The target is bacterial thioredoxin: MKVLNQDEIKNVMSSGSGIVYFGAPWCKDCKFAKPILEELEKAYLNINFYDVNVDDSEGVRDEYAIRHIPTIFYLKDGKEIYDRVVEPRSKSSIEEGIKKLM

The starting antibody Fv, numbered sequentially along each chain, is: VH: EVQLVQSGAEVKKPGASVKVSCKASGYTFTKHLMHWVRQAPGQGLEWIGGINPKGGWTKYRQKFQGRVTMTADTSTSTVYMELSSLRSEDTAVYYCARGGNESDDPDDDTGLDVWGQGTLVTVSS VL: DVQVTQSPSSLSASVGDRVTITCRSSQSLLDVDGTNYLSWYLHKPGKAPQLLIYEASTRASGVPDRFSGSGSGTDFTLTISSLQPEDFATYYCMQDLTDDDTFGQGTKVEIK

Folding the sequences together gives this model.
Amino acid sequence: MKVLNQDEIKNVMSSGSGIVYFGAPWCKDCKFAKPILEELEKAYLNINFYDVNVDDSEGVRDEYAIRHIPTIFYLKDGKEIYDRVVEPRSKSSIEEGIKKLM
Amino acid sequence: EVQLVQSGAEVKKPGASVKVSCKASGYTFTKHLMHWVRQAPGQGLEWIGGINPKGGWTKYRQKFQGRVTMTADTSTSTVYMELSSLRSEDTAVYYCARGGNESDDPDDDTGLDVWGQGTLVTVSS
Amino acid sequence: DVQVTQSPSSLSASVGDRVTITCRSSQSLLDVDGTNYLSWYLHKPGKAPQLLIYEASTRASGVPDRFSGSGSGTDFTLTISSLQPEDFATYYCMQDLTDDDTFGQGTKVEIK
């Protein structure tokens, strides 16, 4: 997945399209979600998959109202077109939102 | 020497809040998660939640969700745990404990390797 | 939720005895990297808990070699090869496979 810096996060969240994953290396629930996203990226070649490390990114908690990680956004032209997925426990829960971006 | 020093004992009434501090020294504060664990009288250890001091990101056990807030002050290397709407069953010794893994390395887990001395919180009606 | 259950809840032993404590997890704690995310702690009243074993079998720094951990997947054992006077305490296993860390209920080791 493409890792976003602070400026890229703002650009993608305001006007971008695709899936945006917010996580961290220390987050063990992220160890479940991230490999699934990498697998789905290979299956959905026309969808952008973005990776945000919340520890390297200031202010994202408050700006995007993120309370827990991992959190997955589904964006089209900077708008959430599907309810964000928080702490997913299955591949299918992640994949449903991706199908809405097609 | 890695050391965690907690604030002193507290006596509270039901419905009040308590804020316990944990000052870290001897390591890079932002490189390790900080956890909070309690033990009520006659009970086992119970994990409450954790915080990454680098970004202030938290994870709470569901039972405490909505009553607990953890914060970190990187300028003083101190984490805080605030528990609100106190009940008598919240009477316990509260410990802070450091995660042994550096927070940027999820594959090297060493458990809770350093513990604070504990803070007795007594909630009496 | 991943839950861990210890056995026995308590035991009585003498100095010099071999003591074994078991911990069973509701899910496998073995990750794809071959690591078991289970740790063992010692706790005495009035003192902070102490990490003994992490990753199921690795002794923490400064822990005597009479303490050993074994097991994989769902079944784990803490062994004290020759119990010392300072080892009378309550012992806890903890899973840290998920962010919701979970302690076992504890095993109290008492003097006989």

All structures and effects on binding described here are a model's predictions, plausible but unmeasured.

Round 1 tries heavy-chain Lys54→His + heavy-chain Glu102→Tyr + light-chain Asp100→Arg. Lys54 rests against target Asp55 and forms a salt bridge with Asp56, while the other two have no steady partner. Predicted binding improves over the starting design, and this variant becomes the incumbent, the design that further replacements build on. Arg100 pairs with target Asp29 and Glu87 despite nearby Arg89, Tyr102 meets target Trp26, and His54 only grazes target Asp55. The new charge pairing may explain the gain, though the replacements are tested together.

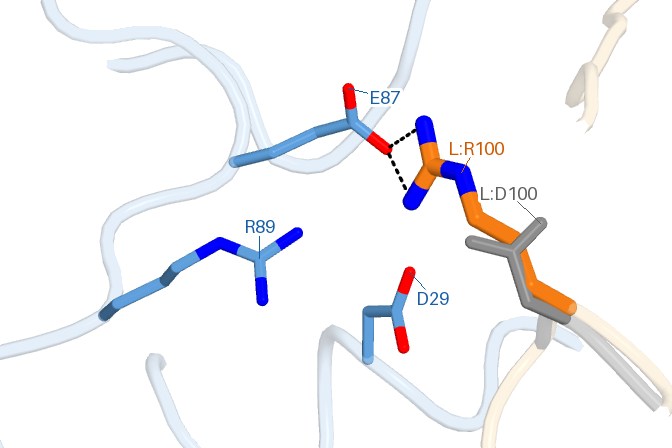
Light-chain Asp100→Arg, with the old side chain gray, the new one orange, and target Asp29, Glu87 and Arg89 blue. Throughout, dashed lines are the polar contacts of just the one model drawn; the text follows the consensus of the predictions, so the two can differ.

Round 2 tries heavy-chain Gly55→His, where the glycine backbone hydrogen-bonds to target Arg61. The model estimates that this greatly diminishes binding, so glycine stays. Histidine touches and hydrogen-bonds to target Asp55, but the bond to Arg61 disappears, apparently a poor trade.

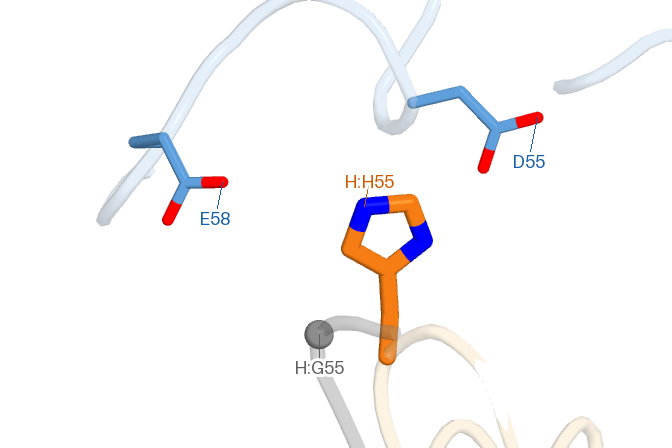
Heavy-chain Gly55→His beside target Asp55 and Glu58.

Round 3 combines heavy-chain Asn52→Trp + Gly55→Glu + Lys59→Trp. Asn52 lies against target Trp26, Gly55 bonds to target Arg61, and Lys59 engages target Asp29, Glu87 and the Ile69 backbone. The variant's predicted binding falls far below the incumbent's, and it is dropped. The model cannot place it reliably. Added bulk and a more negative charge near target acids could both contribute.

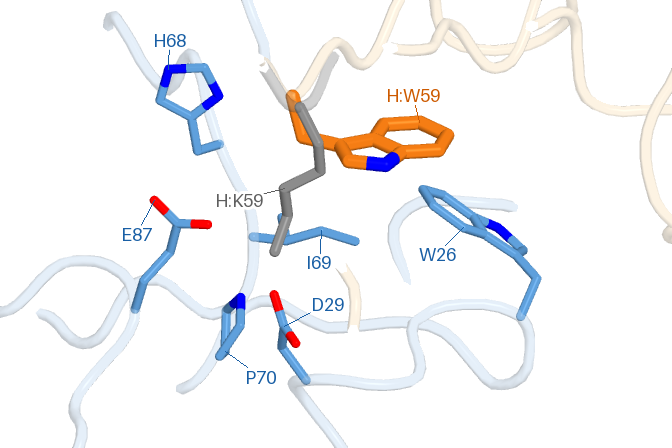
Heavy-chain Lys59→Trp, overlaid on the incumbent's pose, near target Trp26, Asp29, Ile69 and Glu87.

Round 4 tests heavy-chain Asn52→Gln + Trp57→Leu + Tyr102→Ser. All three old residues touch target Trp26, and Trp57 also spans target Val54, Val60, Arg61, Ile66, Arg67 and Ile69. Swapped into the incumbent, the set is predicted to impair binding and is not kept. Gln52 still contacts Trp26, Ser102 hardly reaches it, and Leu57 loses target Val54, Val60 and Ile66. Leucine may be too small for this largely nonpolar patch, although its effect is not isolated.

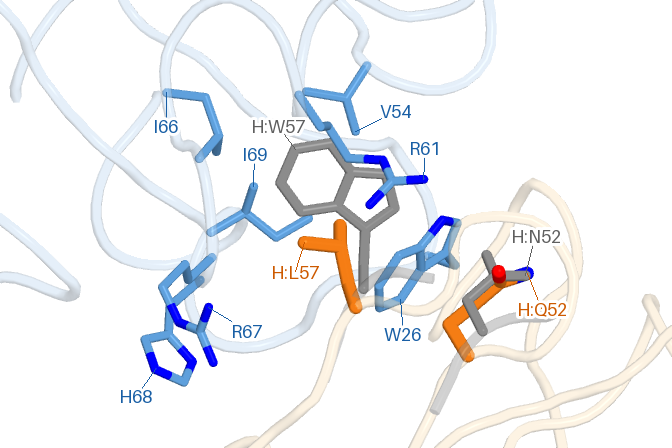
Heavy-chain Trp57→Leu + Asn52→Gln among target Trp26, Val54, Arg61, Ile66 and Ile69.

Round 5 makes heavy-chain Tyr102→Trp, enlarging a ring that sits against target Trp26. The thing to know is that it leaves the predicted interaction about as strong as before, so tyrosine stays. Tryptophan keeps that contact and adds target Asp55, but the extra surface seems to bring little.

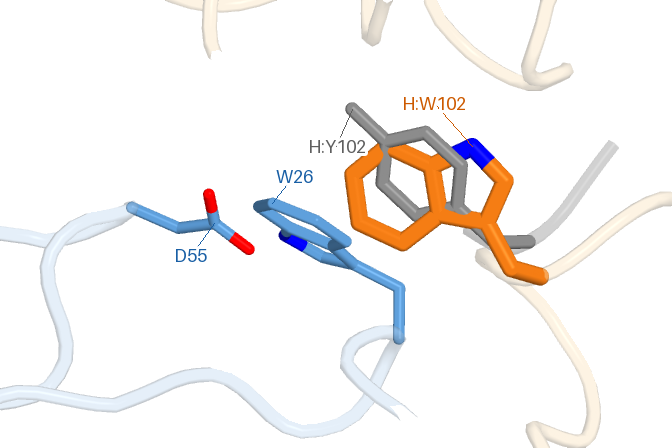
Heavy-chain Tyr102→Trp beside target Trp26 and Asp55.

Round 6 tries light-chain Asp96→Ser. The aspartate holds target Lys28 through both a salt bridge and a backbone hydrogen bond. Predicted binding is essentially unchanged, and the incumbent stands. Serine retains the backbone bond, while heavy-chain Pro106 picks up target Pro25 and heavy-chain Asp107 pairs with target Lys31. The lost salt bridge may be dispensable, or these gains may offset it.

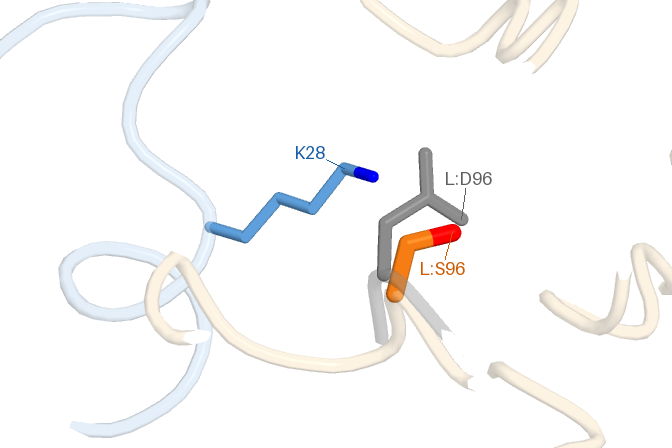
Light-chain Asp96→Ser beside target Lys28.

Round 7 tests heavy-chain Gly55→Arg, returning to the backbone that bonds to target Arg61. The model estimates that this boosts binding, and arginine joins the incumbent. It keeps that bond while lying along target Asp55 and hydrogen-bonding to its backbone. Histidine also reaches Asp55, so arginine's advantage probably lies in doing so without giving up Arg61.

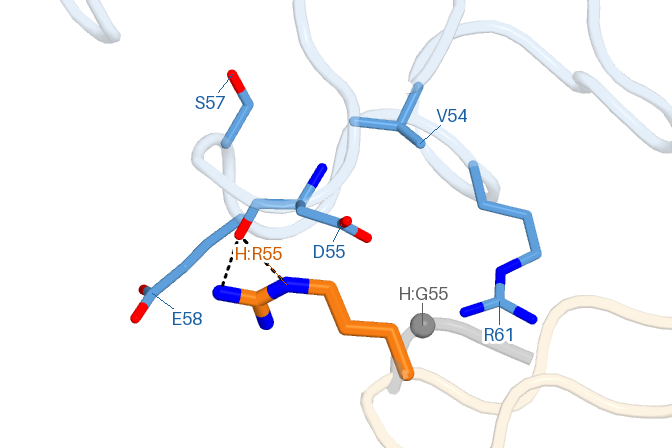
Heavy-chain Gly55→Arg near target Asp55, Glu58 and Arg61.

Round 8 makes heavy-chain Lys59→Arg. The lysine forms salt bridges with target Asp29 and Glu87 and bonds to the Ile69 backbone. In predicted binding, the variant underperforms the incumbent by a wide margin and is discarded. Arginine preserves all these interactions, and only light-chain Tyr37's packing against target Lys28 is lost. The contacts do not explain so large a drop.

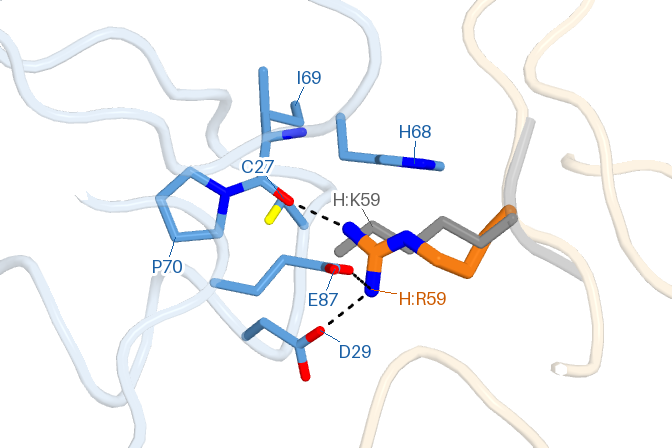
Heavy-chain Lys59→Arg among target Asp29, Ile69 and Glu87.

Round 9 tries light-chain Leu97→Phe, at a residue that merely brushes target Lys28. Placed in the incumbent, it does not appreciably alter predicted binding, so leucine stays. The ring remains just as peripheral, which may be why. A salt bridge from light-chain Asp33 to target Lys31 disappears without evident cost.

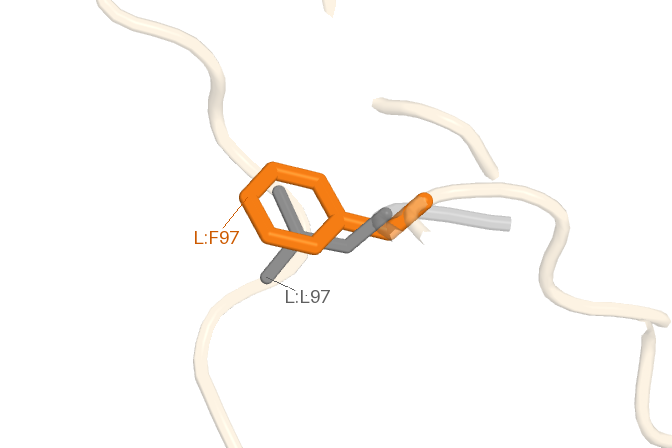
Light-chain Leu97→Phe, with no target residue close enough to draw.

Round 10 tests light-chain Asp31→Leu, where the aspartate forms a salt bridge with target Lys31. The key point is that it strengthens the predicted interaction, and it is carried forward. Leucine nestles against target Lys31 and Phe32. Light-chain Val32 now reaches target Pro35, and heavy-chain Trp57 and Lys59 meet target His68. Nonpolar contact along the Lys31 helix seems to outweigh the lost polar links to that lysine, including those from light-chain Asp33 and Tyr37.

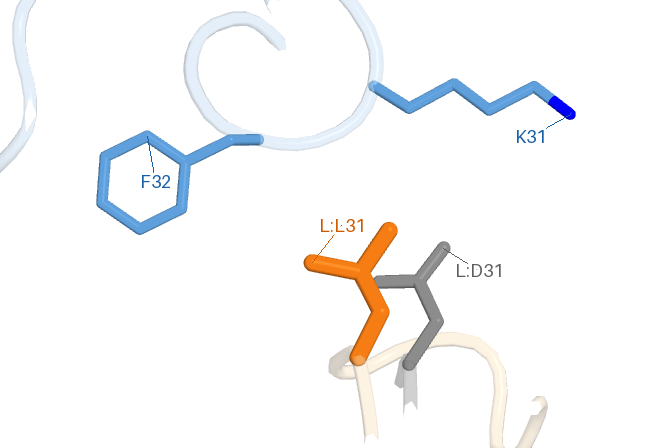
Light-chain Asp31→Leu beside target Lys31 and Phe32.

Round 11 makes heavy-chain Tyr102→Glu, restoring the starting residue where tyrosine touches target Trp26. Predicted binding is about level with the incumbent, which is retained. Glutamate also lies against Trp26, despite the like charge of target Asp55 nearby. An aromatic ring appears unnecessary here, suggesting that the first round's gain comes mainly from its other replacements.

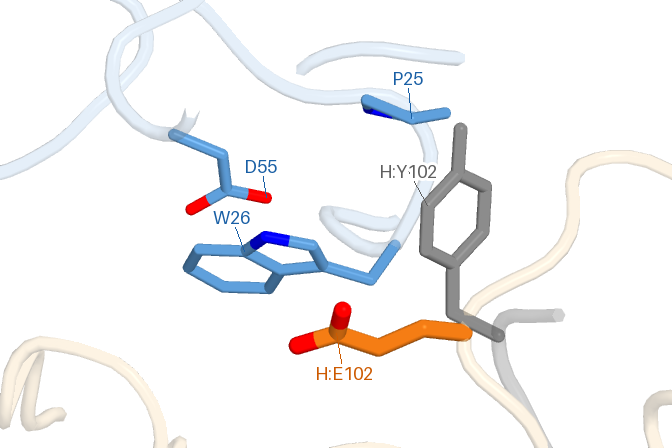
Heavy-chain Tyr102→Glu near target Pro25, Trp26 and Asp55.

Round 12 combines heavy-chain Asn52→Leu + light-chain Leu31→Trp + light-chain Asp99→Asn. Asn52 touches target Trp26, and Leu31 touches target Lys31 and Phe32. Asp99 fits against target Cys27, Lys28 and Asp29, hydrogen-bonding to the backbone of the latter two. The model estimates sharply diminished binding, and the set is rejected. The antibody shifts: Leu52 keeps target Trp26 but heavy-chain Leu33 loses it, and Trp31 meets target Lys28, Phe32 and Arg89. Asn99 still hydrogen-bonds to target Lys28 and Asp29 but loses the close fit. Either the bulky ring or the lost carboxylate could be responsible.

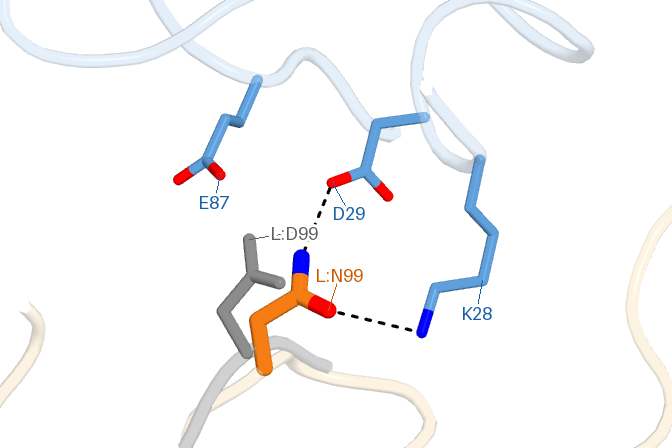
Light-chain Asp99→Asn near target Lys28, Asp29 and Glu87, with the old binder overlaid on the new pose.

Round 13 tries light-chain Tyr37→Gly + Thr98→Asp + Arg100→Gly. Tyr37 leans on target Lys28, Thr98 skims target Lys28 and Asp29, and Arg100 pairs with target Glu87. The variant's predicted binding badly trails the incumbent's, so it is set aside. No dependable pose emerges. Plausible causes are the removal of two contacting side chains, greater loop flexibility, and a new acid near target Asp29.

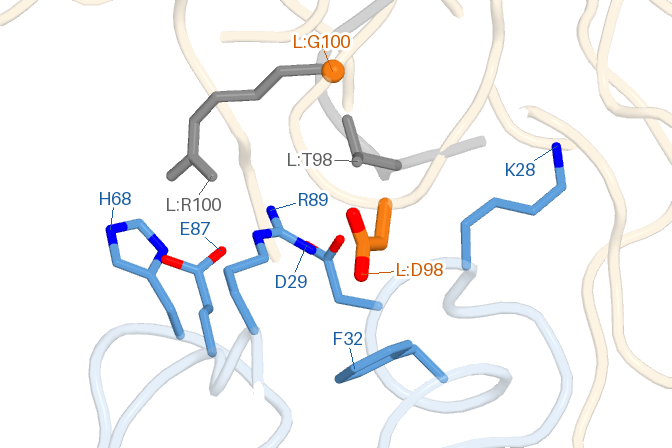
Light-chain Thr98→Asp + Arg100→Gly, overlaid on the incumbent's pose, near target Lys28, Asp29 and Glu87.

Round 14 tests heavy-chain Lys59→Phe + light-chain Asp99→His + light-chain Arg100→Glu. Lys59 engages target Asp29, His68, Ile69 and Glu87, Asp99 grips the target's Cys27 to Asp29 stretch, and Arg100 pairs with target Glu87. Introduced into the incumbent, these severely impair predicted binding and are not kept. Phe59 touches target Trp26 instead, His99 hydrogen-bonds to target Asp29 and Glu87, and Glu100 has no stable partner. Losing the positive charges that face these acids is a likely contributor.

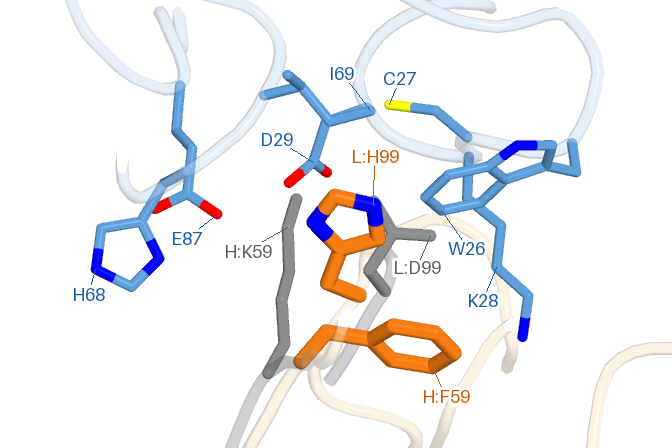
Light-chain Asp99→His + heavy-chain Lys59→Phe among target Trp26, Lys28, Asp29 and Glu87.

Round 15 makes heavy-chain Arg55→Asp, reversing the charge of a residue bonded to target Asp55 and Arg61. What matters is that it greatly weakens the predicted interaction, so arginine stays. Both bonds vanish, and the new carboxylate sits near that of target Asp55. Repulsion probably compounds the loss of the Arg61 bond, a loss also seen with histidine.

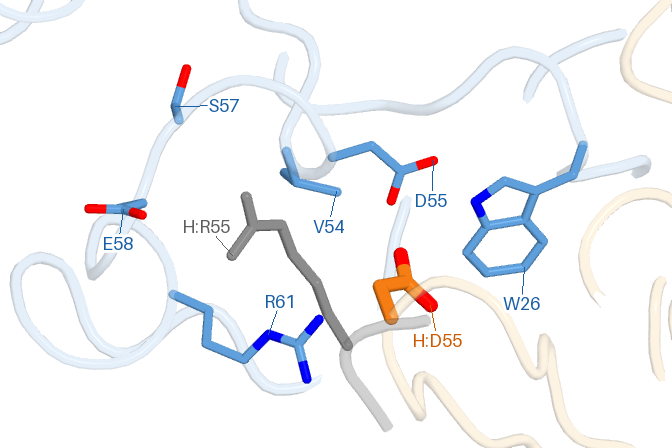
Heavy-chain Arg55→Asp near target Asp55, Glu58 and Arg61.

Round 16 tries light-chain Asp99→Tyr alone, at the residue that holds the backbone of target Lys28 and Asp29. Predicted binding is far weaker than the incumbent's, and aspartate remains. The model finds no trustworthy arrangement, so the new contacts are unknown. A small carboxylate is well suited to accepting backbone hydrogen bonds, a role that a bulky phenol probably cannot fill.

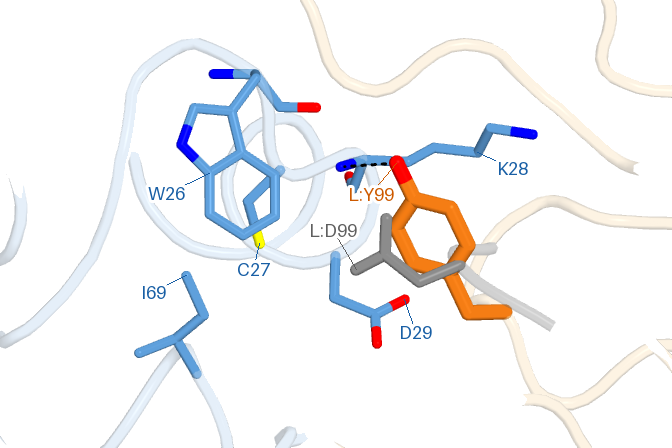
Light-chain Asp99→Tyr near target Cys27, Lys28 and Asp29.

Round 17 combines heavy-chain Tyr102→Pro + light-chain Val32→Ala + light-chain Leu97→Ile. The old residues touch target Trp26, Pro35 and, faintly, Lys28, respectively. The model estimates reduced binding, and the incumbent holds. Pro102 and Ile97 keep similar contacts, but Ala32 falls short of Pro35, light-chain Leu31 loses target Lys31, and heavy-chain contacts with target His68 lapse. Thinner coverage of the helix may be the cause, though proline could also distort its loop.

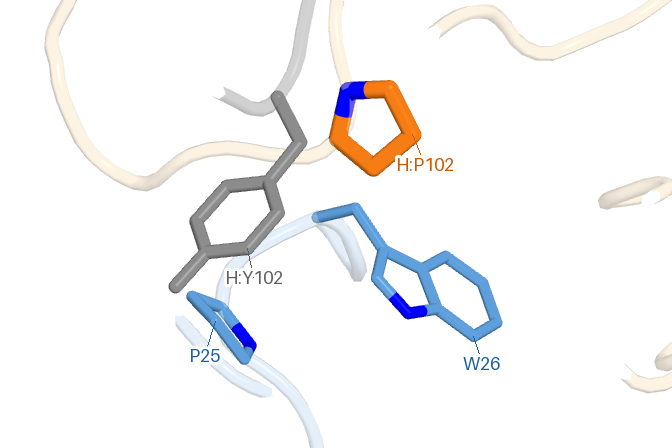
Heavy-chain Tyr102→Pro beside target Pro25 and Trp26.

Round 18 tests heavy-chain His54→Asn + heavy-chain Pro106→Ser + light-chain Leu97→Phe. His54 grazes target Asp55, Pro106 has no steady contact, and Leu97 brushes target Lys28. The variant outperforms the incumbent in predicted binding and takes its place. Asn54 and Ser106 remain peripheral, but Phe97 now meets target Phe32, and heavy-chain Asp107 pairs with target Lys31. Since the same phenylalanine is neutral in round 9, any benefit from it may depend on light-chain Leu31 or on the accompanying replacements.

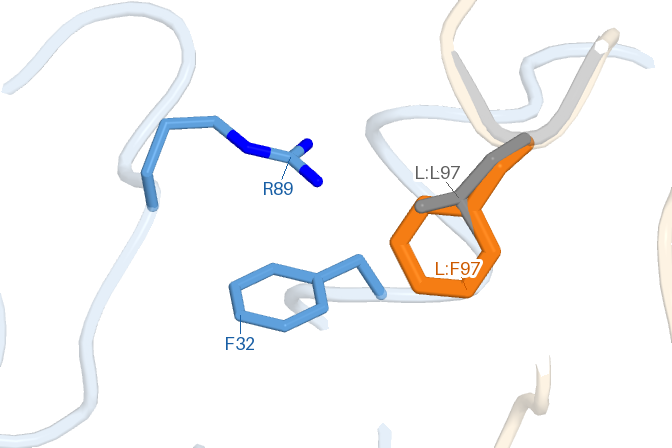
Light-chain Leu97→Phe near target Phe32 and Arg89.

This design is the best overall, with a confidently modelled interface and predicted binding far better than the start's. It carries heavy-chain Lys54→Asn + Gly55→Arg + Glu102→Tyr + Pro106→Ser and light-chain Asp31→Leu + Leu97→Phe + Asp100→Arg.

Its sequence is: VH: EVQLVQSGAEVKKPGASVKVSCKASGYTFTKHLMHWVRQAPGQGLEWIGGINPNRGWTKYRQKFQGRVTMTADTSTSTVYMELSSLRSEDTAVYYCARGGNYSDDSDDDTGLDVWGQGTLVTVSS VL: DVQVTQSPSSLSASVGDRVTITCRSSQSLLLVDGTNYLSWYLHKPGKAPQLLIYEASTRASGVPDRFSGSGSGTDFTLTISSLQPEDFATYYCMQDFTDRDTFGQGTKVEIK

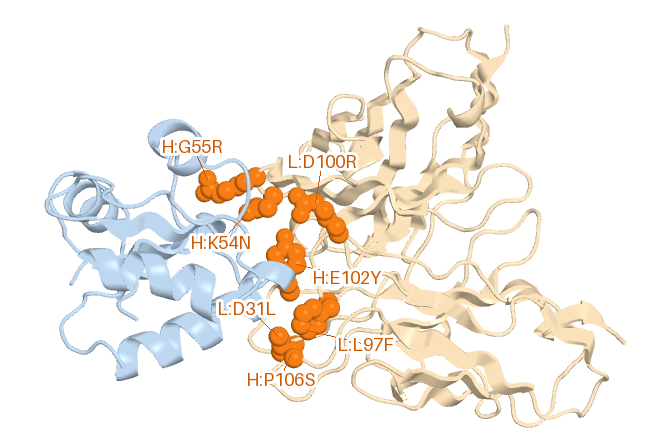
The final complex, with the target pale blue, the binder pale orange, and side chains that differ from the start as orange spheres.

Against this thioredoxin, the predictions favor a broad aromatic side chain, heavy-chain Trp57, over target Trp26, Val54, Ile66 and Ile69. They favor positive charges facing target Asp29 and Glu87: arginine at light-chain 100 and specifically lysine at heavy-chain 59. Light-chain 99 does best as an aspartate holding the target's Lys28 and Asp29 backbone, and heavy-chain 55 as an arginine that reaches target Asp55 while keeping its backbone bond to Arg61. The target helix bearing Lys31, Phe32 and Pro35 prefers nonpolar partners, most clearly light-chain Leu31, with light-chain Val32 and Phe97 as possible support.

Heavy-chain 102 accepts tyrosine, tryptophan or glutamate, and light-chain 96 tolerates serine. The predictions argue against histidine or an acid at heavy-chain 55, a bulky ring at light-chain 99, and even a conservative replacement of heavy-chain Lys59. On the less direct evidence of combined replacements, they also disfavor shrinking heavy-chain Trp57 or removing the positive charge at light-chain 100.